# Tuning a nanobody against an archaeal metal-dependent transcriptional regulator

The target, a metal-dependent transcriptional regulator from Archaea (possibly a single domain): MTNPEKLHVEQKHKISTEMYLKIIFLLKEETGEDPKPVDVVKELGISKGSVSEMLKKLVDEGYIQYESYGKITLTDKGLEHAKNVVRKYLVIKHFLKDILKISPETVHDEACNLEHAFSDESIAKLNILLKLMEKGL

The starting nanobody: EVQLVESGGGLVQAGESLRLSCAASGSTRVIYLMGWYRQPPGKQREGVAAIDRYDDTYYAESVKGRFAISKANAKNTVYLQMNSLRPEDTAVYYCKVWKPGNSYWGQGTQVTVSS

This is the structural model for those sequences.
């Protein structure tokens, strides 16, 4: 059985990893250019020191590469992880919006939180259920 | 920091149309959702319509089929096309955008529909 404090720390790191990878991916998608650390600081609204520390961990874990010019590049591992987080968001959004008919502000907020909590298997099964419900609606 | 400027409000007669615009400036990257709220005289602010970064739309039941939301990503602008206006649509209309961790409001634009 996992120590509750250790599980909390591990969940925080997982959530931070997913948030960083997602923001890096979305910035690249929008602009066509790899973002710099300052862009991440600006978009997450957290201290420069916290961003610097986390980016070092993401390099060590093989999710990103730093270039000598300060650009952040997603590795294949990082890109796959970011895309998976976005996919979870989209499935959860469809459920909250189209099945539960939740207001748009709440849909966005809850999908952003729940994307970190659902396993790949749970999302895949939820997506199958949603497709079946669309045929019956 | 995001600044929102609404425009396109005014006085119209029932059955007419208006198009509202909301231009976002400042830190406009990674906007998840843009939308419109309204506050009728003497009532609480209520959601009207929204569009997310994936182009999915949301509408209040009272405006479905009459109002259409759209956006121009290159201009960071959201539009609300309001057709078949009714006196009960009279309100101050507010633009709102959602970013990770924060949301921002515009100053509002008055729409008045006379009978």
């Amino acid at each position: 059985m996992t120590n509750p404090e250790k599980l909390h720390v591990e969940q925080k790191h997982k959530i931070s990893t997913e948030m960083y990878l997602k923001i890096i991916f979305l910035l690249k998608e929008e602009t066509g250019e790899d973002p710099k650390p300052v862009d991440v600081v600006k978009e997450l609204g957290i201290s420069k020191g916290s961003v610097s520390e986390m980016l070092k961990k993401l390099v060590d874990e093989g999710y990103i590469q730093y270039e000598s010019y300060g650009k952040i590049t997603l590795t294949d591992k990082g890109l796959e992880h970011a895309k998976n987080v976005v996919r979870k968001y989209l499935v959860i959004k469809h459920f909250l919006k189209d099945i539960l008919k939740i207001s748009p502000e709440t849909v966005h907020d809850e999908a952003c939180n729940l994307e970190h909590a659902f396993s790949d298997e749970s999302i895949a099964k939820l997506n199958i259920l949603l497709k079946l419900m669309e045929k019956g609606l | 920091e995001v600044q929102l400027v609404e425009s396109g409000g005014g006085l119209v007669q029932a059955g007419e149309s208006l198009r509202l615009s909301c231009a976002a400036s400042g830190s406009t990257r990674v906007i998840y959702l843009m939308g419109w709220y309204r506050q009728p005289p003497g009532k609480q602010r209520e959601g009207v319509a929204a569009i997310d970064r994936y182009d999915d739309t949301y509408y209040a039941e009272s405006v479905k089929g009459r109002f259409a939301i759209s956006k121009a990503n290159a201009k960071n602008t959201v539009y609300l096309q309001m057709n078949s206006l009714r006196p009960e649509d009279t309100a101050v209309y507010y633009c709102k955008v959602w970013k990770p961790g924060n949301s921002y409001w515009g100053q509002g634009t008055q729409v008045t529909v006379s009978s």

Numbering runs sequentially along each chain and follows no antibody scheme. Every structure and binding verdict here came from computation, with nothing measured.

The site was mostly helical. The binder's CDR1 lay over hydrophobic target residues Ile23, Leu26 and Leu27. CDR2 met target Tyr89, Leu90, Lys93, Lys97 and Pro104, while CDR3 reached target Glu43, Glu105 and His108.

## Round 1: Leu33Glu/Asp52Gln

Leu33Glu/Asp52Gln sharply weakened predicted affinity relative to the starting design. Binder Leu33 had rested against target Pro104, and binder Asp52 had formed a salt bridge with target Lys93. The variant could not be placed reliably. Putting charge against proline or neutralising the lysine's partner could each have hurt, and the pair was dropped.

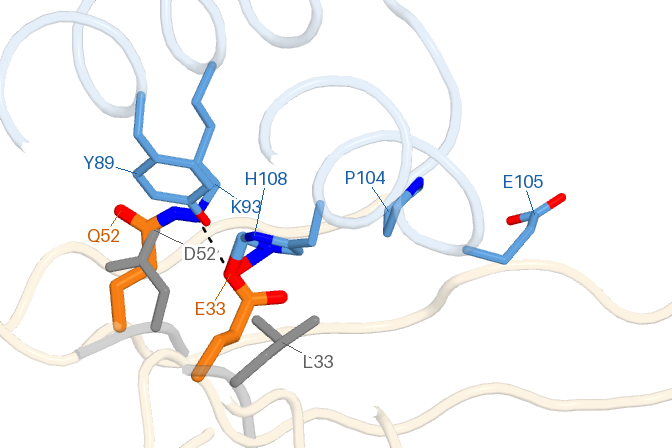
Leu33Glu/Asp52Gln near target Lys93 and Pro104, with old side chains gray, new ones orange and target residues blue. Throughout, dashed lines are the polar contacts of just the one model drawn; the text follows the consensus of the predictions, so the two can differ.

## Round 2: Asp56Tyr

The binder with Asp56Tyr was a far weaker predicted hit than the current lead, still the starting design. Binder Asp56 had paired with target Lys93 and lain against target Lys97. No dependable binding arrangement emerged, plausibly because a bulky neutral ring suited those two positive charges poorly.

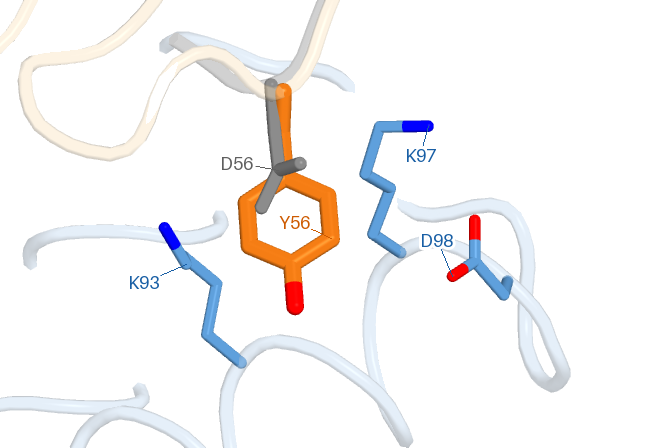
Asp56Tyr beside target Lys93, Lys97 and Asp98.

## Round 3: Tyr32Phe/Asp56Tyr

With Tyr32Phe/Asp56Tyr, modelled association seemed to deteriorate severely, and the binder's placement was uncertain. Binder Tyr32 had contacted target Leu26 and His108 and hydrogen-bonded to target Lys22. Phenylalanine lacks tyrosine's hydroxyl, but Asp56Tyr had been very damaging alone, so this said little about position 32.

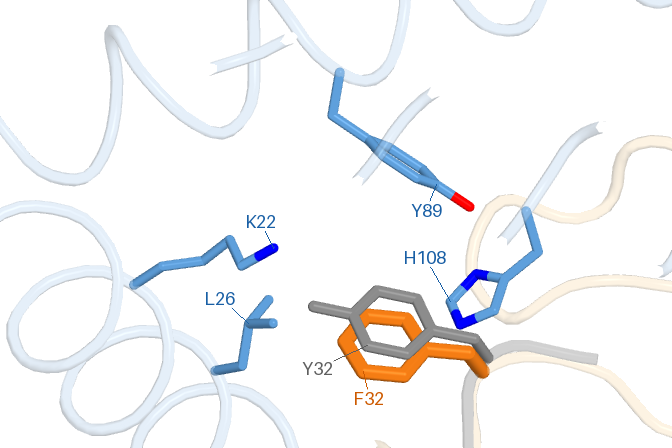
Tyr32Phe among target Lys22, Leu26, Tyr89 and His108.

## Round 4: Tyr58Glu

Tyr58Glu was flagged by the prediction as probably much looser than the current lead. The binder's ring had covered target Lys97, Pro104 and Val107, whereas glutamate gave no trustworthy complex. A nearby lysine might make an acid look attractive, but nonpolar coverage apparently mattered more.

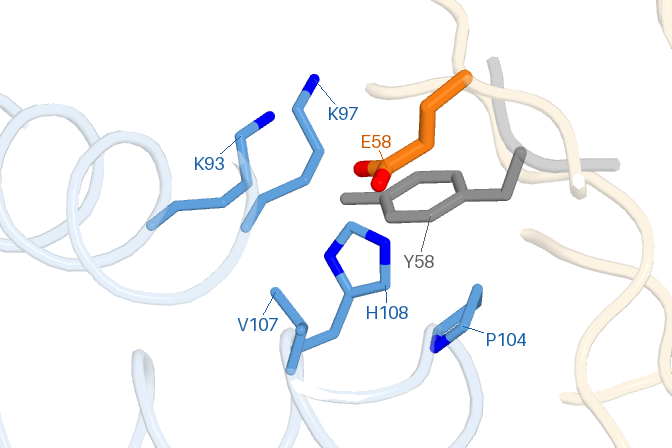
Tyr58Glu facing target Lys97, Pro104 and Val107.

## Round 5: Arg29Leu/Trp98Arg

On this prediction, Arg29Leu/Trp98Arg made binding stronger, and it became the current lead. Binder Arg29 had contacted target Leu27 and Thr31 and paired with target Asp39; leucine only grazed target Glu30. Binder Trp98 had leaned on target Glu105 and His108, while arginine formed salt bridges with target Glu105 and Asp109.

Matching that acidic patch may have outweighed the losses, which included hydrogen bonds from binder Val30 and Tyr32, but neither substitution was tested alone.

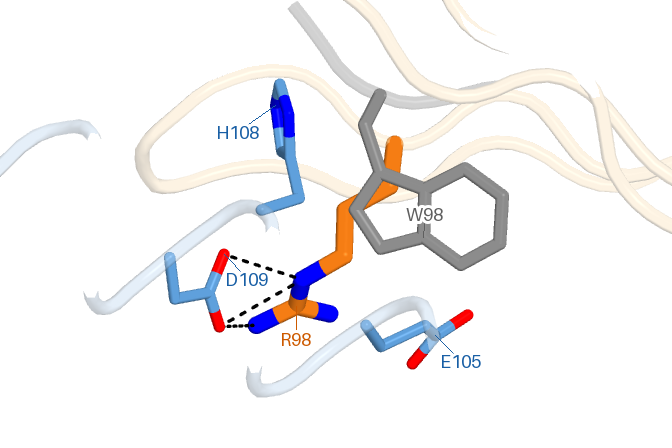
Trp98Arg with target Glu105, His108 and Asp109.

## Round 6: Leu29Ile

Leu29Ile left predicted affinity about where it was. A glancing contact with target Glu30 gave way to an equally faint one with target Glu43. Neither isomer seemed engaged enough for its branching to matter, and leucine stayed.

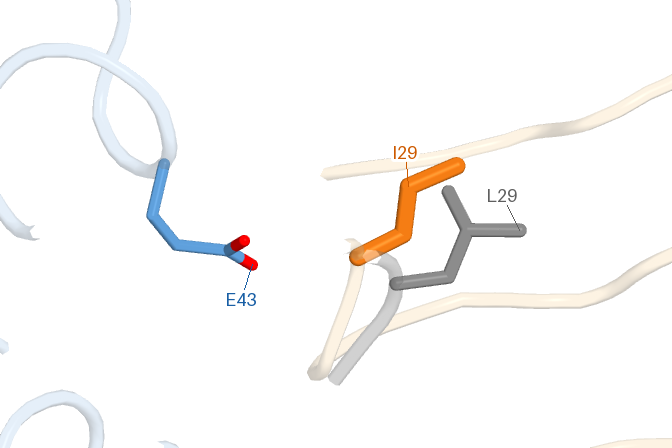
Leu29Ile near target Glu43.

## Round 7: Val30Ala

The Val30Ala binder was computed to be a weaker hit than the current lead. Valine had touched target Leu26, Leu27, Glu30 and Glu43, of which alanine kept only Glu30. Binder Ser27 and Thr28 gained hydrogen bonds to target Glu43, but binder Arg98 lost its bridge to target Glu105. A lone methyl was probably too small to cover the leucines.

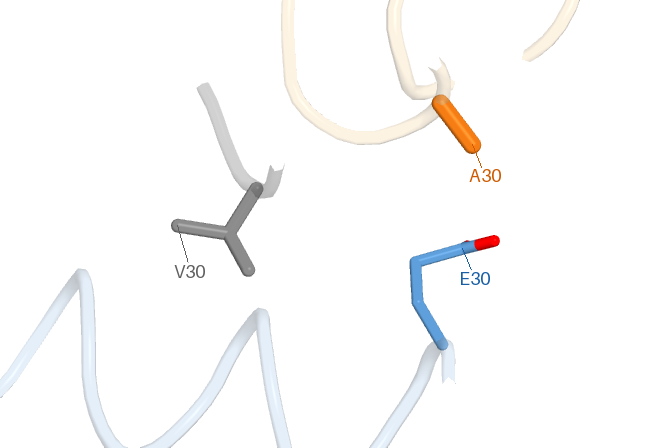
Val30Ala beside target Glu30, with the old binder overlaid on the new pose.

## Round 8: Leu29Val/Asp56Phe

With Leu29Val/Asp56Phe, predicted association fell far below the current lead's, and no credible docking emerged. Binder Leu29 had been peripheral, whereas Asp56 had engaged target Lys93 and Lys97. Losing that acid to another aromatic echoed round 2, although the valine's share could not be separated.

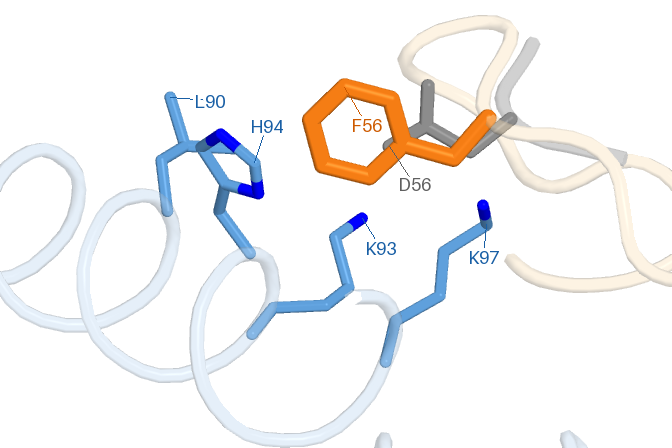
Asp56Phe among target Leu90, Lys93, His94 and Lys97.

## Round 9: Tyr54Ile

Tyr54Ile was modelled as probably looser than the current lead. Binder Tyr54 had nestled against target Val86, Tyr89 and Leu90; isoleucine merely brushed target Tyr89, Leu90 and Lys93. The binder shifted, and its Val30 left target Leu26 and Leu27. The ring's reach may therefore have helped seat CDR1 as well.

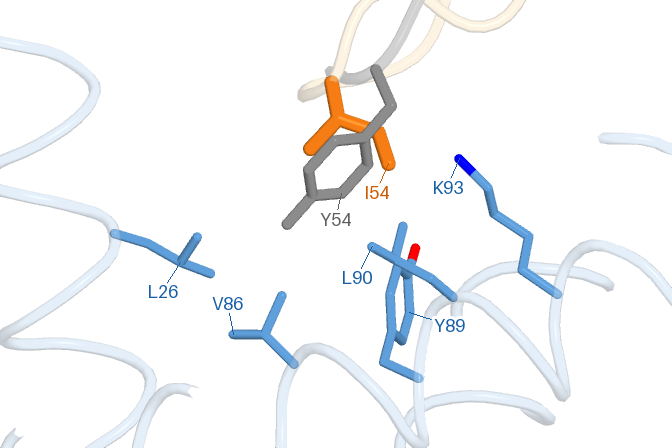
Tyr54Ile opposite target Val86, Tyr89 and Leu90.

## Round 10: Tyr54Leu

By prediction, Tyr54Leu made binding weaker. Leucine retained only target Tyr89 of the ring's three partners, and the binder again moved, lifting its Val30 off the target leucines. Two aliphatic replacements now suggested that hydrophobicity alone could not stand in for tyrosine's broad, flat shape.

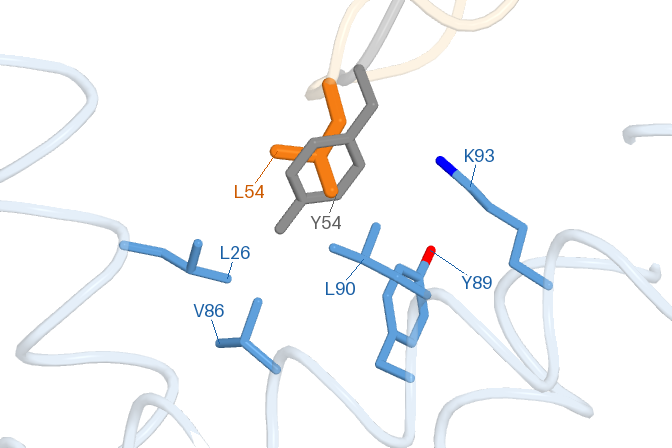
Tyr54Leu with target Leu26, Val86, Tyr89 and Leu90.

## Round 11: Tyr58Asp

Tyr58Asp greatly reduced expected affinity. In the current lead, this tyrosine lay against target Lys97 and Pro104; with aspartate, the binder's position was unresolved. As with glutamate, a small charged group was presumably a poor cover for proline and the lysine's hydrocarbon stem.

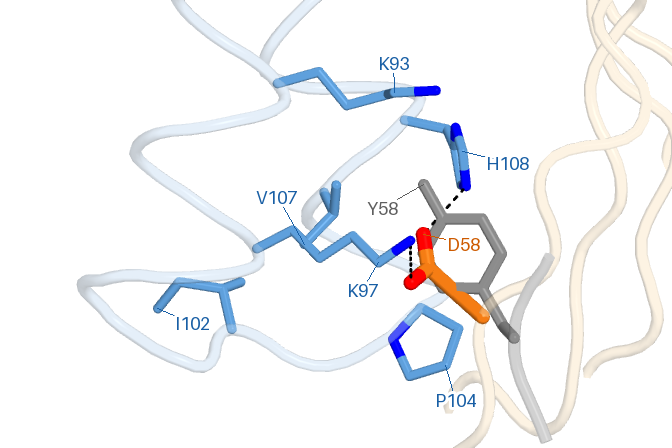
Tyr58Asp near target Lys97, Ile102, Pro104 and Val107.

## Round 12: Pro100Arg

The binder carrying Pro100Arg was a stronger predicted hit and took over as the current lead. Proline had skimmed target His108 and Cys112, while arginine reached target Met19. Binder Arg98 lost its salt bridge to target Glu105. The new arginine formed no ion pair, so its length or freer backbone may have been the benefit.

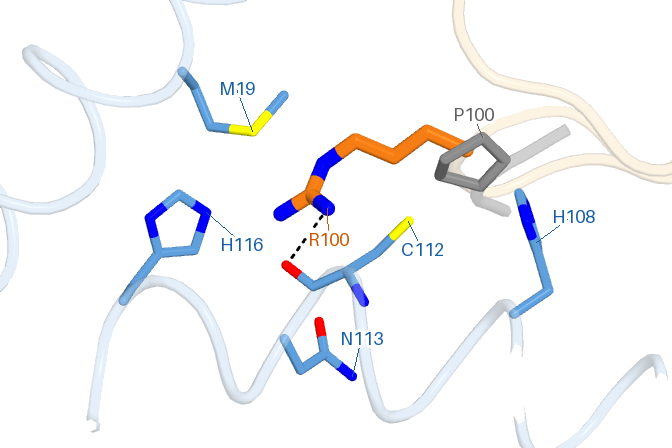
Pro100Arg with target Met19, His108 and Cys112.

## Round 13: Thr57Trp/Lys99Thr

With Thr57Trp/Lys99Thr, computed association seemed to worsen drastically. Binder position 57 kept its backbone hydrogen bond to target Lys97, but position 99 went from a salt bridge with target Glu43 to no persistent contact. The binder shifted, pulling its Val30 from target Leu26, Leu27 and Glu30. Either the missing charge or tryptophan's bulk could have contributed.

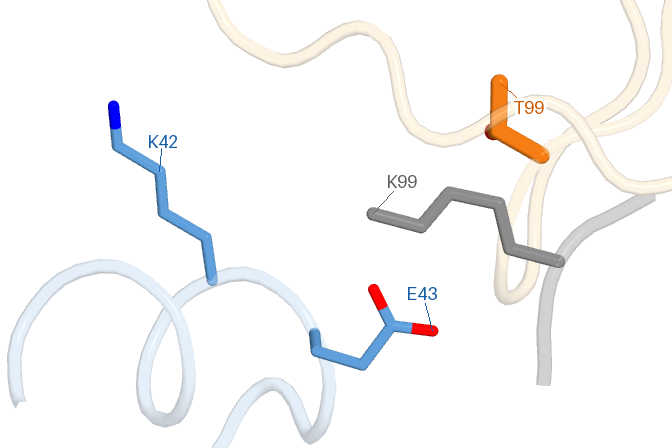
Lys99Thr beside target Lys42 and Glu43.

## Round 14: Thr28Gln/Tyr32Met

Thr28Gln/Tyr32Met came out of the prediction as probably far looser than the current lead. Binder Thr28 had touched target Leu27 and Glu30; glutamine met target Leu27 and Thr31 and made a backbone hydrogen bond to target Glu43. Binder position 32 only grazed target His108, before and after.

Those direct contacts hardly explained the drop. Elsewhere, binder Ile31 left target Lys22 and binder Arg100 came close to that lysine, possibly adding repulsion.

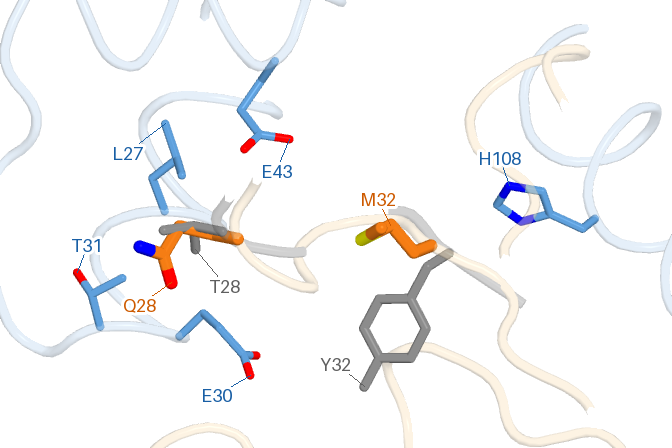
Thr28Gln/Tyr32Met with target Leu27, Glu30, Thr31, Glu43 and His108.

## Round 15: Asp52Glu

As modelled, Asp52Glu made binding much weaker. Glutamate preserved the salt bridge with target Lys93 and even added hydrogen bonds to target Tyr89 and His108. However, binder Tyr58 lost target Val107, and binder Arg98 lost target His108. The contacts gave no clear explanation, though one extra methylene may have disturbed a close fit.

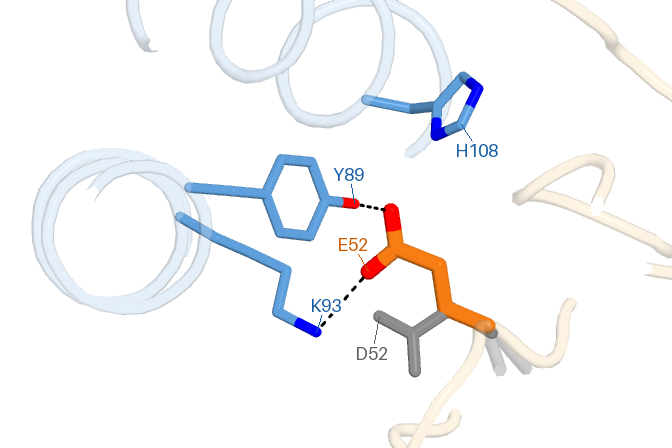
Asp52Glu among target Tyr89, Lys93 and His108.

## Round 16: Val30Trp/Arg100Ile

Val30Trp/Arg100Ile cut predicted affinity severely. Tryptophan kept target Leu26 and Glu43 but traded target Leu27 and Glu30 for Lys22 and Ile23. Binder position 100 moved from target Met19 to Ile23. Meanwhile, binder Ile31 lost target Lys22, Ile23 and Leu26, suggesting that the indole displaced its neighbour, though removing the arginine may also have mattered.

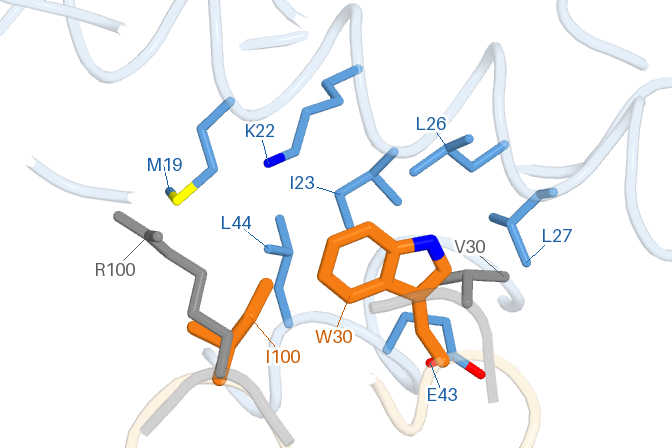
Val30Trp/Arg100Ile around target Met19, Lys22, Ile23 and Leu26.

## Round 17: Gly101Leu

The binder with Gly101Leu was predicted to be a stronger hit than the current lead and was kept. Neither residue made lasting contact with the target, so the effect was presumably indirect, perhaps through a less flexible CDR3. Binder Leu29 gained target Leu27 and Thr31, and binder Val30 gained target Ile23 while giving up packing against target Glu30 and Glu43. Binder Ile31 lost target Lys22.

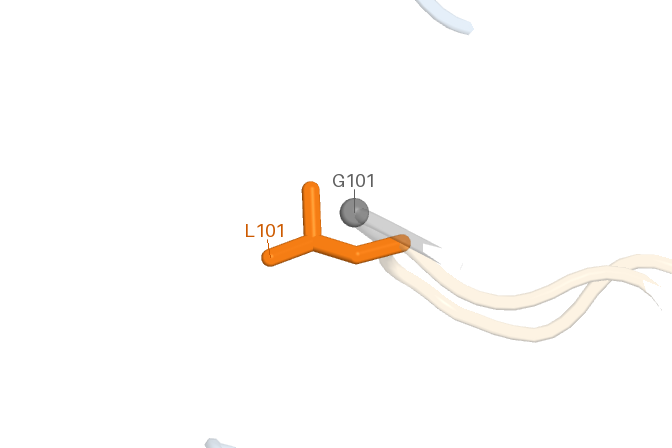
Gly101Leu, with no target residue near enough to draw.

## The resulting design

The best design carried Arg29Leu/Trp98Arg/Pro100Arg/Gly101Leu. Its interface was modelled with confidence, and its predicted binding was far better than the start's.

Its sequence: EVQLVESGGGLVQAGESLRLSCAASGSTLVIYLMGWYRQPPGKQREGVAAIDRYDDTYYAESVKGRFAISKANAKNTVYLQMNSLRPEDTAVYYCKVRKRLNSYWGQGTQVTVSS

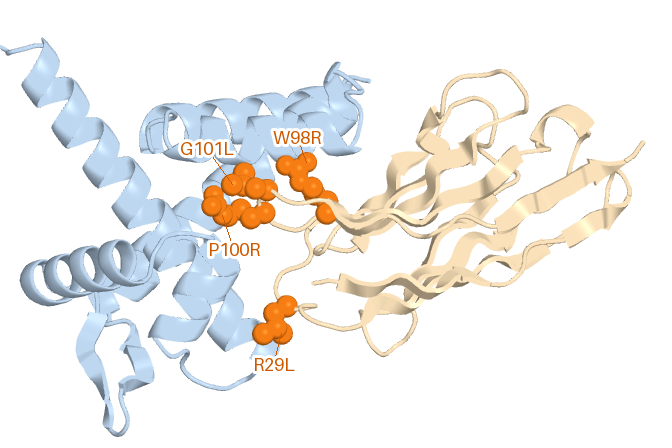
The whole final complex, with the target pale blue, the binder pale orange and substituted side chains as orange spheres.

## What this target wants

The predictions favored short acids at binder positions 52 and 56, facing target Lys93, flanked by tyrosines: Tyr54 against target Tyr89 and Leu90, and Tyr58 against target Lys97 and Pro104. A modest hydrophobe, binder Val30, suited target Ile23, Leu26 and Leu27, while binder position 29 accepted leucine or isoleucine.

The favored designs also had a basic CDR3, with Arg98 facing target Glu105 and Asp109, and Lys99 facing target Glu43, although neither position was varied alone. Binder Arg100 and Leu101 each helped as single substitutions.

The predictions argued against acids at binder position 58, aromatics at 56, branched aliphatics at 54, shrinking Val30 and lengthening Asp52, even when the replacement brought extra hydrogen bonds.